# Reading a nanobody interface against a DUF1272 protein

The starting design is a nanobody that sets all three of its binding loops, CDR1 to CDR3, against a DUF1272 domain-containing protein from Burkholderiales.

Target: MQLSPERNAMLELRPSCEHCAKPLPPHAADARICSYECTFCAACAEQLLQDVCPNCGGGFVPRPIRPARDWKNGNYLGNDPARTEPKYRPVDLAAHAGLVARLRNVPPQER

Starting nanobody: DVQLVESGGGLVQPGGSLRLSCAASESISSFELVAWYRQGPGEQRELVAVIYRYAGTQYADSVKGRFTISRDNAKNMVYLLMSNLRPEDTAVYYCNRNARGPWGQGTQVTVSS

Computed backbone of the complex, before any changes:
């Protein structure tokens, strides 16, 4: 008997900015992720978080696009949809400022 | 290049109220956020309040319940209404969209002790 597929180790497409709740559908050009997949809009990541992830201290990169059509091998949103449940965890920006100050002069690759 | 200009500062007694204004050089309806920061004498600049396009408002713990940030898209203005002011609220106040700057001249608020 075949069990339901398990979705381990696949990039989780979160539906909104974890700080400000801005919608970030899979095609959004302004979604940013850290290495632990914390997801923020570009405005929050750059303007408030100052390119420092509040959960790990690492940097952010643009979130890759998962295709809307099956261009190859069934690897698309039709088979592997985005998450629908928002993860809303507003950052404590006062506490985050301390982390930013510690890392301000440390390039992301040296952190 | 959007300019944000602060105004409305002044001298006020403890317990008093003051409304700061942040005038934008272009439409604010598309801004993802606007924030007020302050810097007291000999202190580092700190976040006071943020108004978001999508998530409402956020306040520093030290000002919650006393300060209210708001926006008026028709006038391209963001406001900070400060009530029940205390001497520790004395600072230069700045509005900005980016925590890294650049910073304007700010507006001085002085609460007499």
């Amino acid at each position: 008997m075949q069990l339901s597929p398990e979705r381990n180790a696949m990039l989780e497409l979160r539906p909104s900015c974890e700080h400000c709740a801005k919608p970030l559908p899979p095609h959004a050009a302004d979604a940013r992720i850290c290495s632990y997949e914390c997801t923020f809009c570009a405005a929050c990541a750059e303007q408030l978080l100052q390119d420092v992830c509040p959960n790990c201290g690492g940097g952010f990169v643009p979130r890759p696009i998962r295709p809307a059509r099956d261009w190859k091998n069934g690897n698309y949103l039709g088979n592997d949809p985005a998450r629908t449940e928002p993860k809303y965890r507003p950052v404590d920006l006062a506490a985050h400022a301390g982390l930013v100050a510690r890392l301000r002069n440390v390039p992301p690759q040296e952190r | 290049d959007v300019q944000l200009v602060e105004s409305g500062g002044g001298l006020v007694q403890p317990g008093g109220s003051l409304r700061l204004s942040c005038a934008a050089s272009e439409s604010i309806s598309s801004f993802e956020l606007v924030a007020w920061y302050r810097q007291g004498p000999g202190e580092q600049r700190e976040l006071v309040a943020v108004i978001y396009r999508y998530a409402g408002t956020q306040y520093a713990d030290s000002v919650k319940g006393r300060f209210t940030i708001s926006r008026d898209n028709a006038k391209n203005m963001v406001y900070l209404l400060m009530s029940n002011l205390r001497p520790e609220d004395t600072a230069v106040y700045y509005c900005n969209r980016n925590a890294r700057g650049p910073w304007g001249q700010g507006t001085q608020v002085t609460v007499s002790s």

Numbering runs sequentially along each chain, not by an antibody scheme. The binder's Y52, Y54 and A55 cover the target loop from H19 to P23, and its E32 pairs with K22 in that loop. Binder L33 and residues 98 to 100 meet a second target stretch, helical at E46 to L48 and a loop at Q50 and D51.

All structures and effects on binding here are a model's predictions, plausible perhaps, but unmeasured. Each variant is made from the best design so far, called the template.

## 1. Y54W, N98L, R100K

What happens when Y54W enlarges a CDR2 ring while N98L and R100K alter CDR3?

Result: The variant is expected to be a weaker binder. In the template, Y54 lies against target K22 and P23, N98 touches Q47, and R100 forms a salt bridge with D51. The variant has no reliable placement, so its contacts cannot explain the loss.

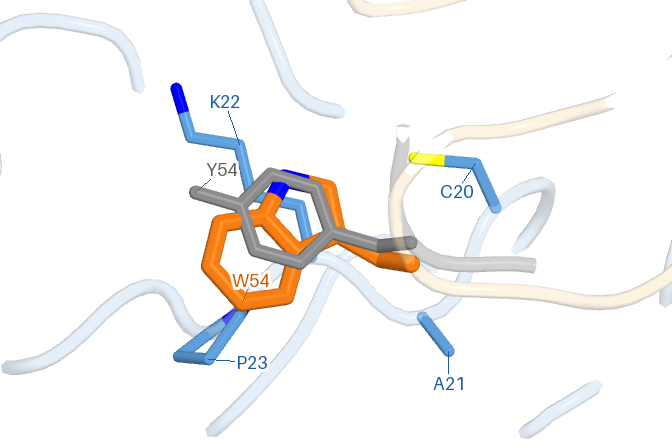
Y54W beside target C20 to P23, with the old side chain gray, the new one orange and target residues blue. Here and below, any dashes link polar atoms that lie close in one sampled model; the text goes by what most predictions agree on, which may be fewer bonds.

## 2. L33F

How does L33F, trading a branched side chain for an aromatic ring, fare in CDR1?

Result: It is predicted to strengthen binding and enters the template. Leucine reaches only target L48, whereas phenylalanine also meets A43 and Q47. The broader ring probably covers more of the helix surface.

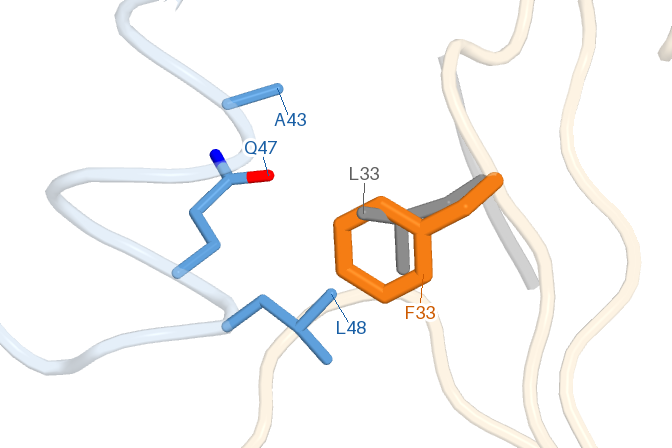
L33F with target A43, Q47 and L48.

## 3. Y52H, Y54G, R100L

What follows if Y52H and Y54G replace two CDR2 tyrosines and R100L removes a CDR3 charge?

Result: The combination is predicted to be severely damaging. The tyrosines cover target H19 to P23, and R100 pairs with D51. No dependable arrangement emerges afterward, though lost ring surface and lost charge are both plausible causes.

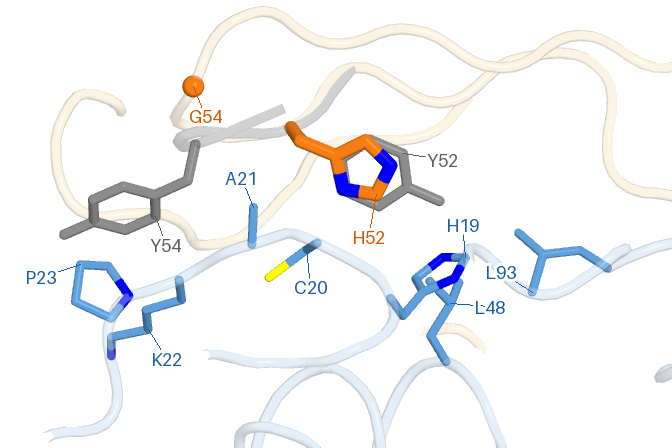
Y52H and Y54G overlaid on the template's pose, near target H19 to P23 and L48.

## 4. V50T, Y54S, N98H

How do the small polar side chains of V50T and Y54S serve CDR2, alongside N98H in CDR3?

Result: A much weaker binder is expected. Template V50 only grazes target L93, Y54 spans A21 to P23, and N98 meets Q47. Serine is unlikely to replace a ring's surface, but the variant's position is uncertain and no edit is isolated.

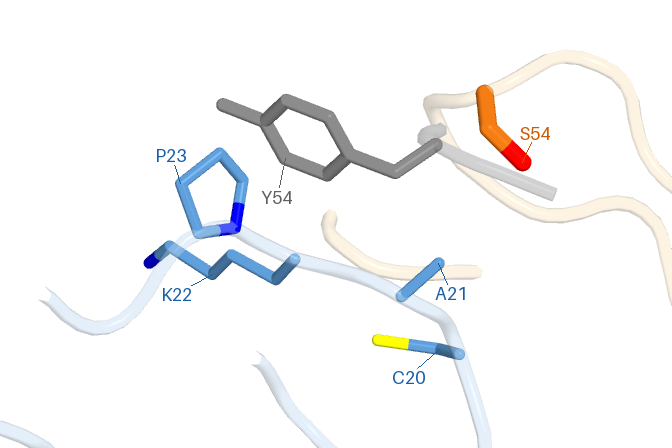
Y54S overlaid on the template's pose, beside target C20 to P23.

## 5. A55S, Q58S, A99V

What about two serines in CDR2, A55S and Q58S, with A99V in CDR3?

Result: Together they are predicted to be advantageous, and all three join the template. Where A55 rests on target C20, S55 hydrogen-bonds to that residue's backbone and touches Y88. V99 keeps a backbone hydrogen bond to target Q47 and contact with Q50, adding packing against Q47. S58 gives up glutamine's contacts with target V91 and L93. The gains may outweigh that loss, but the credit belongs to the set.

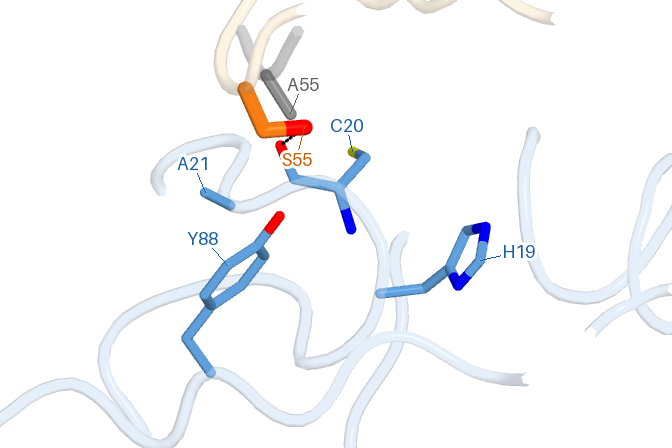
A55S with target H19, C20, A21 and Y88.

## 6. F33L, Y52F, N98H

Where does one edit in each loop, F33L, Y52F and N98H, leave the design?

Result: These edits are predicted to weaken binding greatly. They remove the ring on the target helix and the hydroxyl that presumably bonds to target H19, and change a neighbour of Q47. The model cannot place this variant with confidence, so new contacts are unknown.

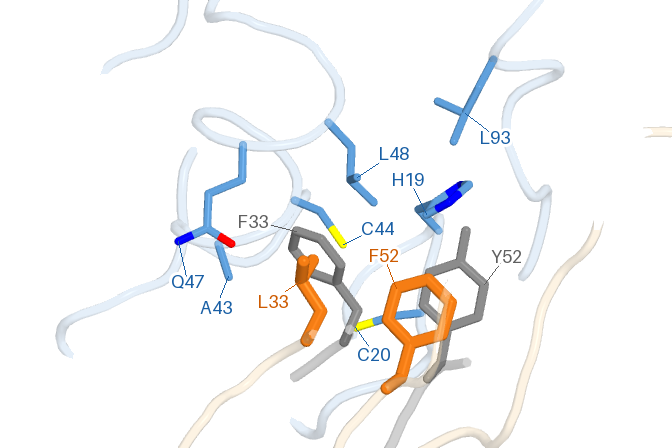
Y52F and F33L near target H19, C20, A43, Q47 and L48.

## 7. Y52Q

What does Y52Q do, exchanging a CDR2 ring for a flexible amide?

Result: This single edit is predicted to be highly damaging. Glutamine still hydrogen-bonds to target H19 and touches C20, but loses tyrosine's packing against H19 and L48. The hydrogen bond apparently does not suffice without the ring.

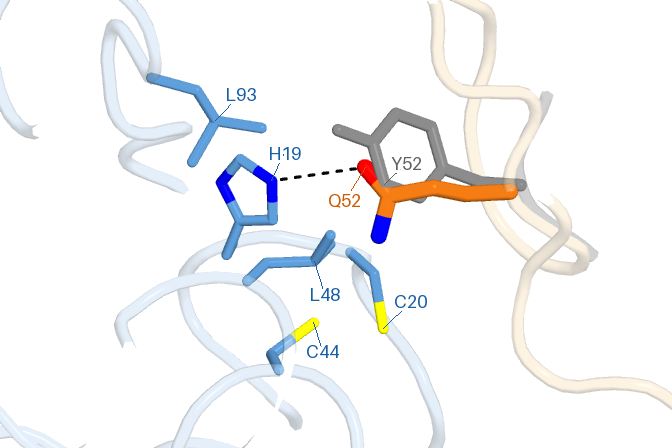
Y52Q with target H19, C20 and L48.

## 8. Y52F, S55D, R97G

How does the design respond to Y52F and S55D in CDR2, plus R97G in CDR3?

Result: It is expected to be a far weaker binder. Template Y52 and S55 hydrogen-bond to target H19 and C20, respectively, while R97 just brushes Q47. Neither phenylalanine nor charged aspartate has a side-chain donor, which may matter, but no trustworthy complex is available to check.

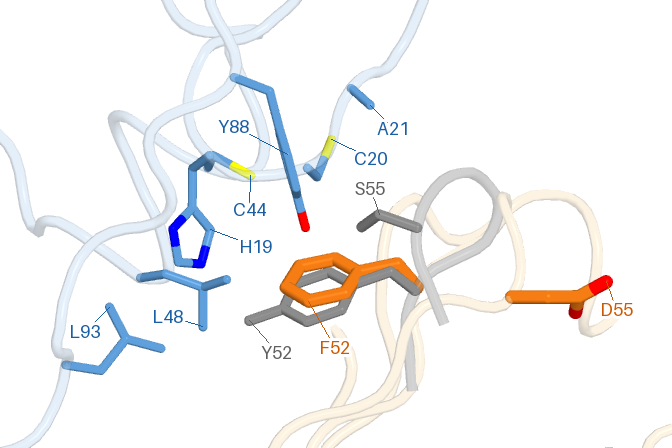
Y52F and S55D overlaid on the template's pose, near target H19, C20 and Y88.

## 9. R100N

What is the effect of R100N, which makes a CDR3 side chain short and neutral?

Result: The edit is predicted to weaken binding. In this template, arginine pairs with target D51 and hydrogen-bonds to the Q50 backbone. Asparagine merely skims Q47, and binder V99 loses its contact with Q50 too. Both reach and charge probably count here.

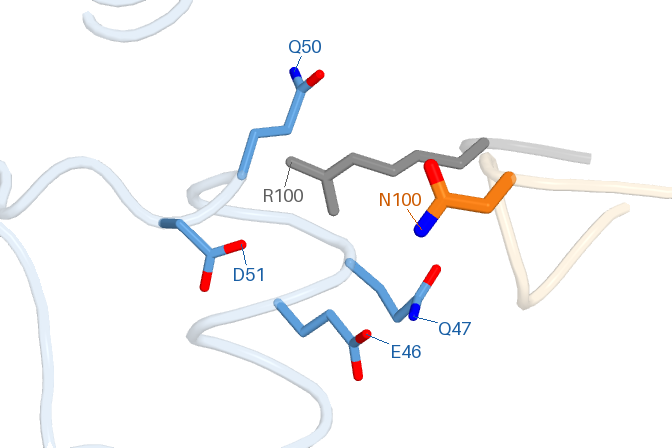
R100N with target E46, Q47, Q50 and D51.

## 10. E32Q, V50T, Y54R

What if E32Q in CDR1, with V50T and Y54R in CDR2, makes the binder more positive?

Result: The set is predicted to be very damaging. Template E32 forms a salt bridge with target K22, Y54 lies against that same lysine, and V50 hardly reaches L93. Removing an acid and adding a positive charge near K22 could be unfavorable, although the variant's placement is unresolved.

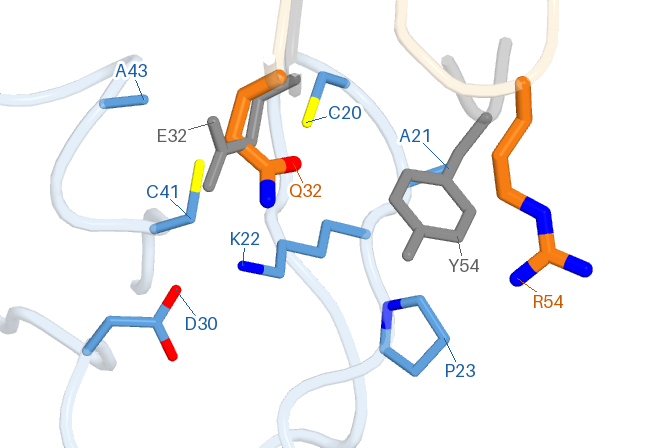
E32Q and Y54R overlaid on the template's pose, near target K22, P23, D30 and A43.

## 11. F33L

What does F33L do alone in CDR1?

Result: Restoring leucine is predicted to weaken binding sharply. It keeps target L48 but loses A43 and Q47, and binder Y54 loses its contact with target A21. The ring may therefore help seat CDR2 as well.

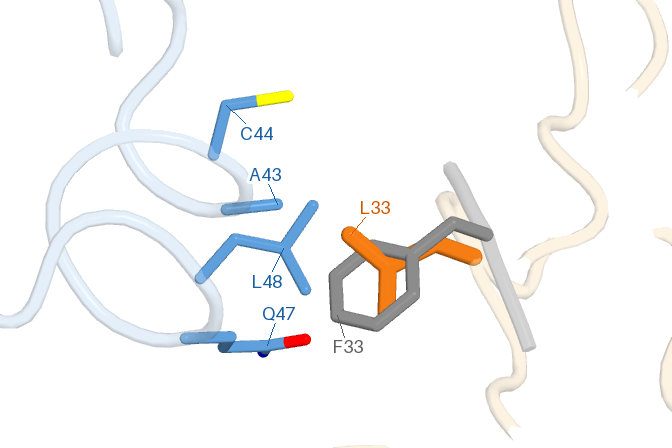
F33L with target A43, C44, Q47 and L48.

## 12. N98M

How does CDR3 take N98M, a longer and less polar side chain?

Result: The variant is expected to be a stronger binder and becomes the template. Both residues lie against target Q47, so the contacts do not explain the gain. Flexible methionine may simply fit that surface more closely.

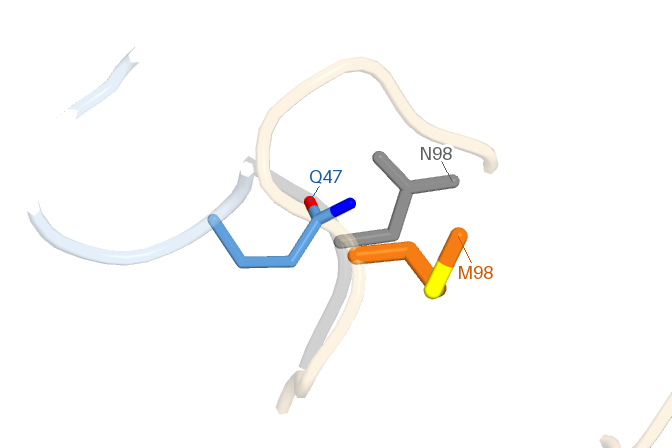
N98M beside target Q47.

## 13. R100F

What comes of placing an aromatic ring in CDR3 through R100F?

Result: It is predicted to be strongly damaging. Phenylalanine rests on target Q50, but the salt bridge to D51 disappears. As with asparagine, a neutral residue seems a poor substitute opposite this acid.

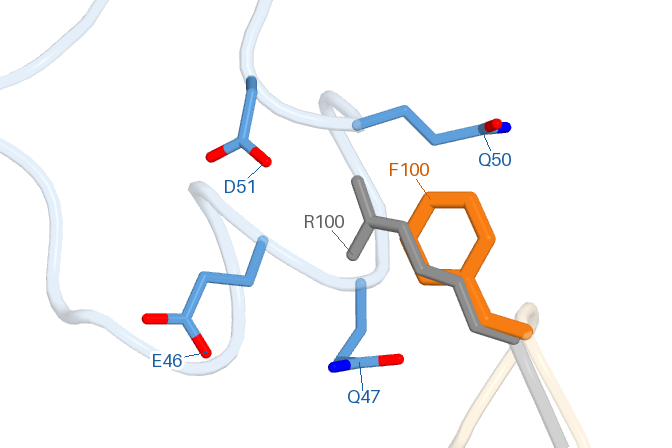
R100F with target E46, Q47, Q50 and D51.

## 14. Y54M, S55H, V99H

How do Y54M and S55H in CDR2 combine with V99H in CDR3?

Result: They are predicted to weaken binding substantially. Template Y54 covers target A21 to P23, while S55 and V99 sit close against C20 and Q47, respectively. Histidines might crowd those spots, but without a credible structure this remains conjecture.

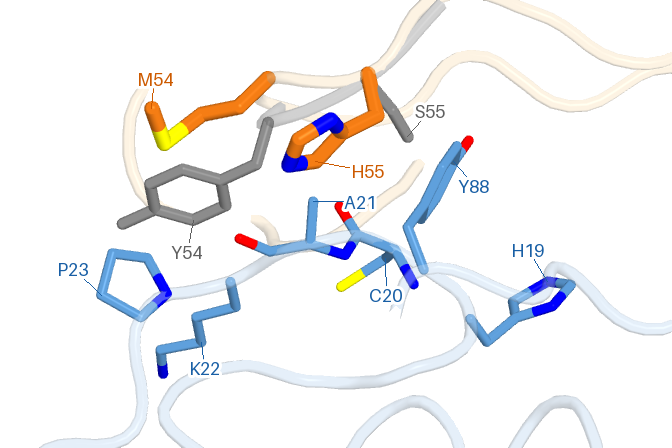
S55H and Y54M overlaid on the template's pose, near target H19 to P23 and Y88.

## 15. R97N

What changes when R97N shortens and neutralizes an arginine early in CDR3?

Result: The model expects a much weaker binder. Either residue makes only glancing contact with target Q47, yet neighbouring binder M98 loses its packing there. R97 may support the loop's shape, which would make it important despite little direct contact.

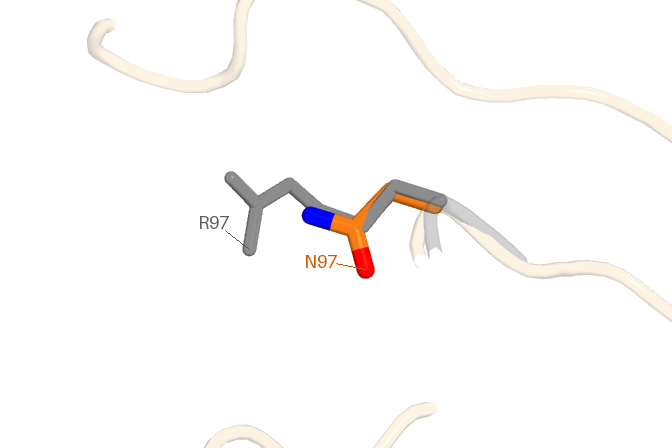
R97N, with no target residue near enough to draw.

## 16. Y52N, Y54F, R100Y

What do Y52N and Y54F in CDR2 yield with R100Y in CDR3?

Result: This trio is predicted to be severely damaging. It removes the ring facing target H19 and L48, the hydroxyl of the ring over K22, and the charge facing D51. New contacts cannot be assigned reliably, but the outcome agrees with the single edits at 52 and 100.

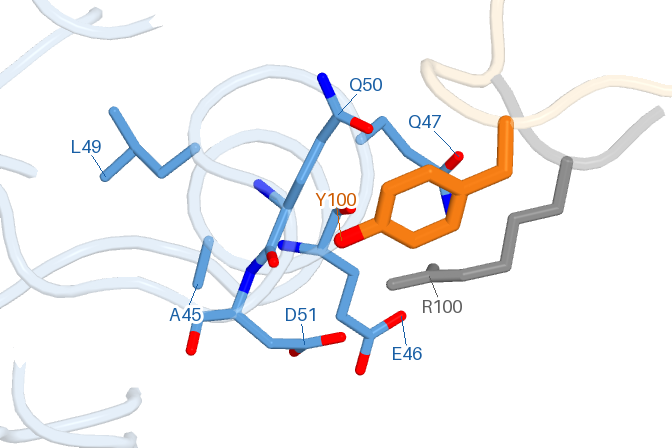
R100Y overlaid on the template's pose, near target E46, Q47, Q50 and D51.

## 17. Y52T, Y54F, R100N

And if the same positions receive Y52T, Y54F and R100N?

Result: A far weaker binder is expected, with no settled position on the target. Threonine probably cannot span target H19 and L48, and asparagine cannot form the salt bridge to D51. Any effect of Y54F is hidden among these changes.

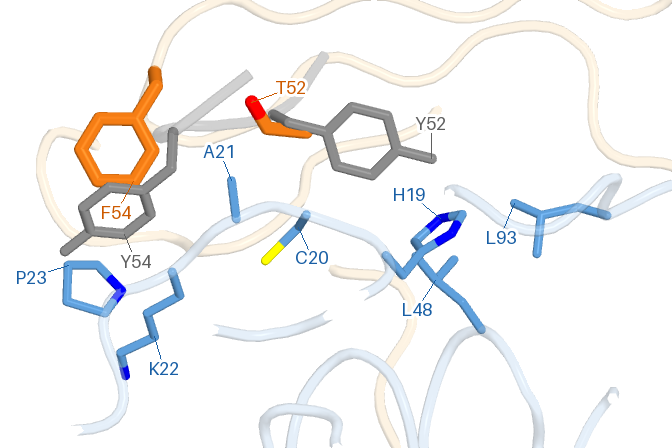
Y52T and Y54F overlaid on the template's pose, near target H19 to P23 and L48.

## 18. F33L

How does F33L behave in CDR1 now that the template carries M98?

Result: Again it is predicted to weaken binding greatly. F33 covers target A43, Q47 and L48, whereas the leucine variant finds no convincing placement. M98 apparently cannot compensate for the missing ring.

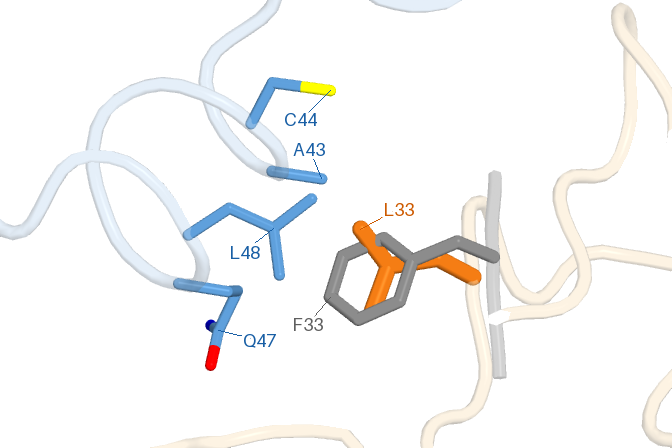
F33L near target A43, C44, Q47 and L48.

## What this target wants

The best design is variant 12, carrying L33F, A55S, Q58S, N98M and A99V. It is expected to be a much stronger binder than the start, and its interface is modelled with confidence.

Final nanobody: DVQLVESGGGLVQPGGSLRLSCAASESISSFEFVAWYRQGPGEQRELVAVIYRYSGTSYADSVKGRFTISRDNAKNMVYLLMSNLRPEDTAVYYCNRMVRGPWGQGTQVTVSS

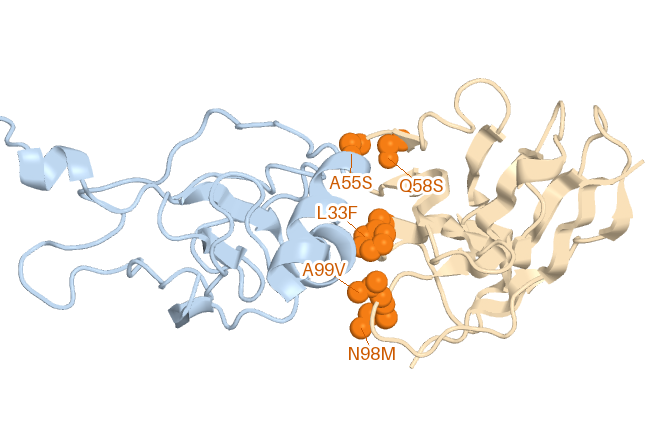
The final complex, with the target pale blue, the binder pale orange and side chains that differ from the start as orange spheres.

The predictions most clearly favor three binder anchors: phenylalanine at 33 against the target helix, tyrosine at 52 to combine packing with a hydrogen bond to target H19, and a long, positive arginine at 100 opposite target D51. Single edits also favor methionine at 98, against target Q47, and retaining arginine at 97, probably as loop support.

Evidence elsewhere comes only from grouped edits. It leans toward an acid at binder 32 and tyrosine at 54 around target K22, with compact serine at 55 and valine at 99. The predictions argue against shrinking the rings at 33 and 52, neutralizing 97 or 100 and, more tentatively, adding positive charge near target K22 or bulky side chains at binder 55 and 99.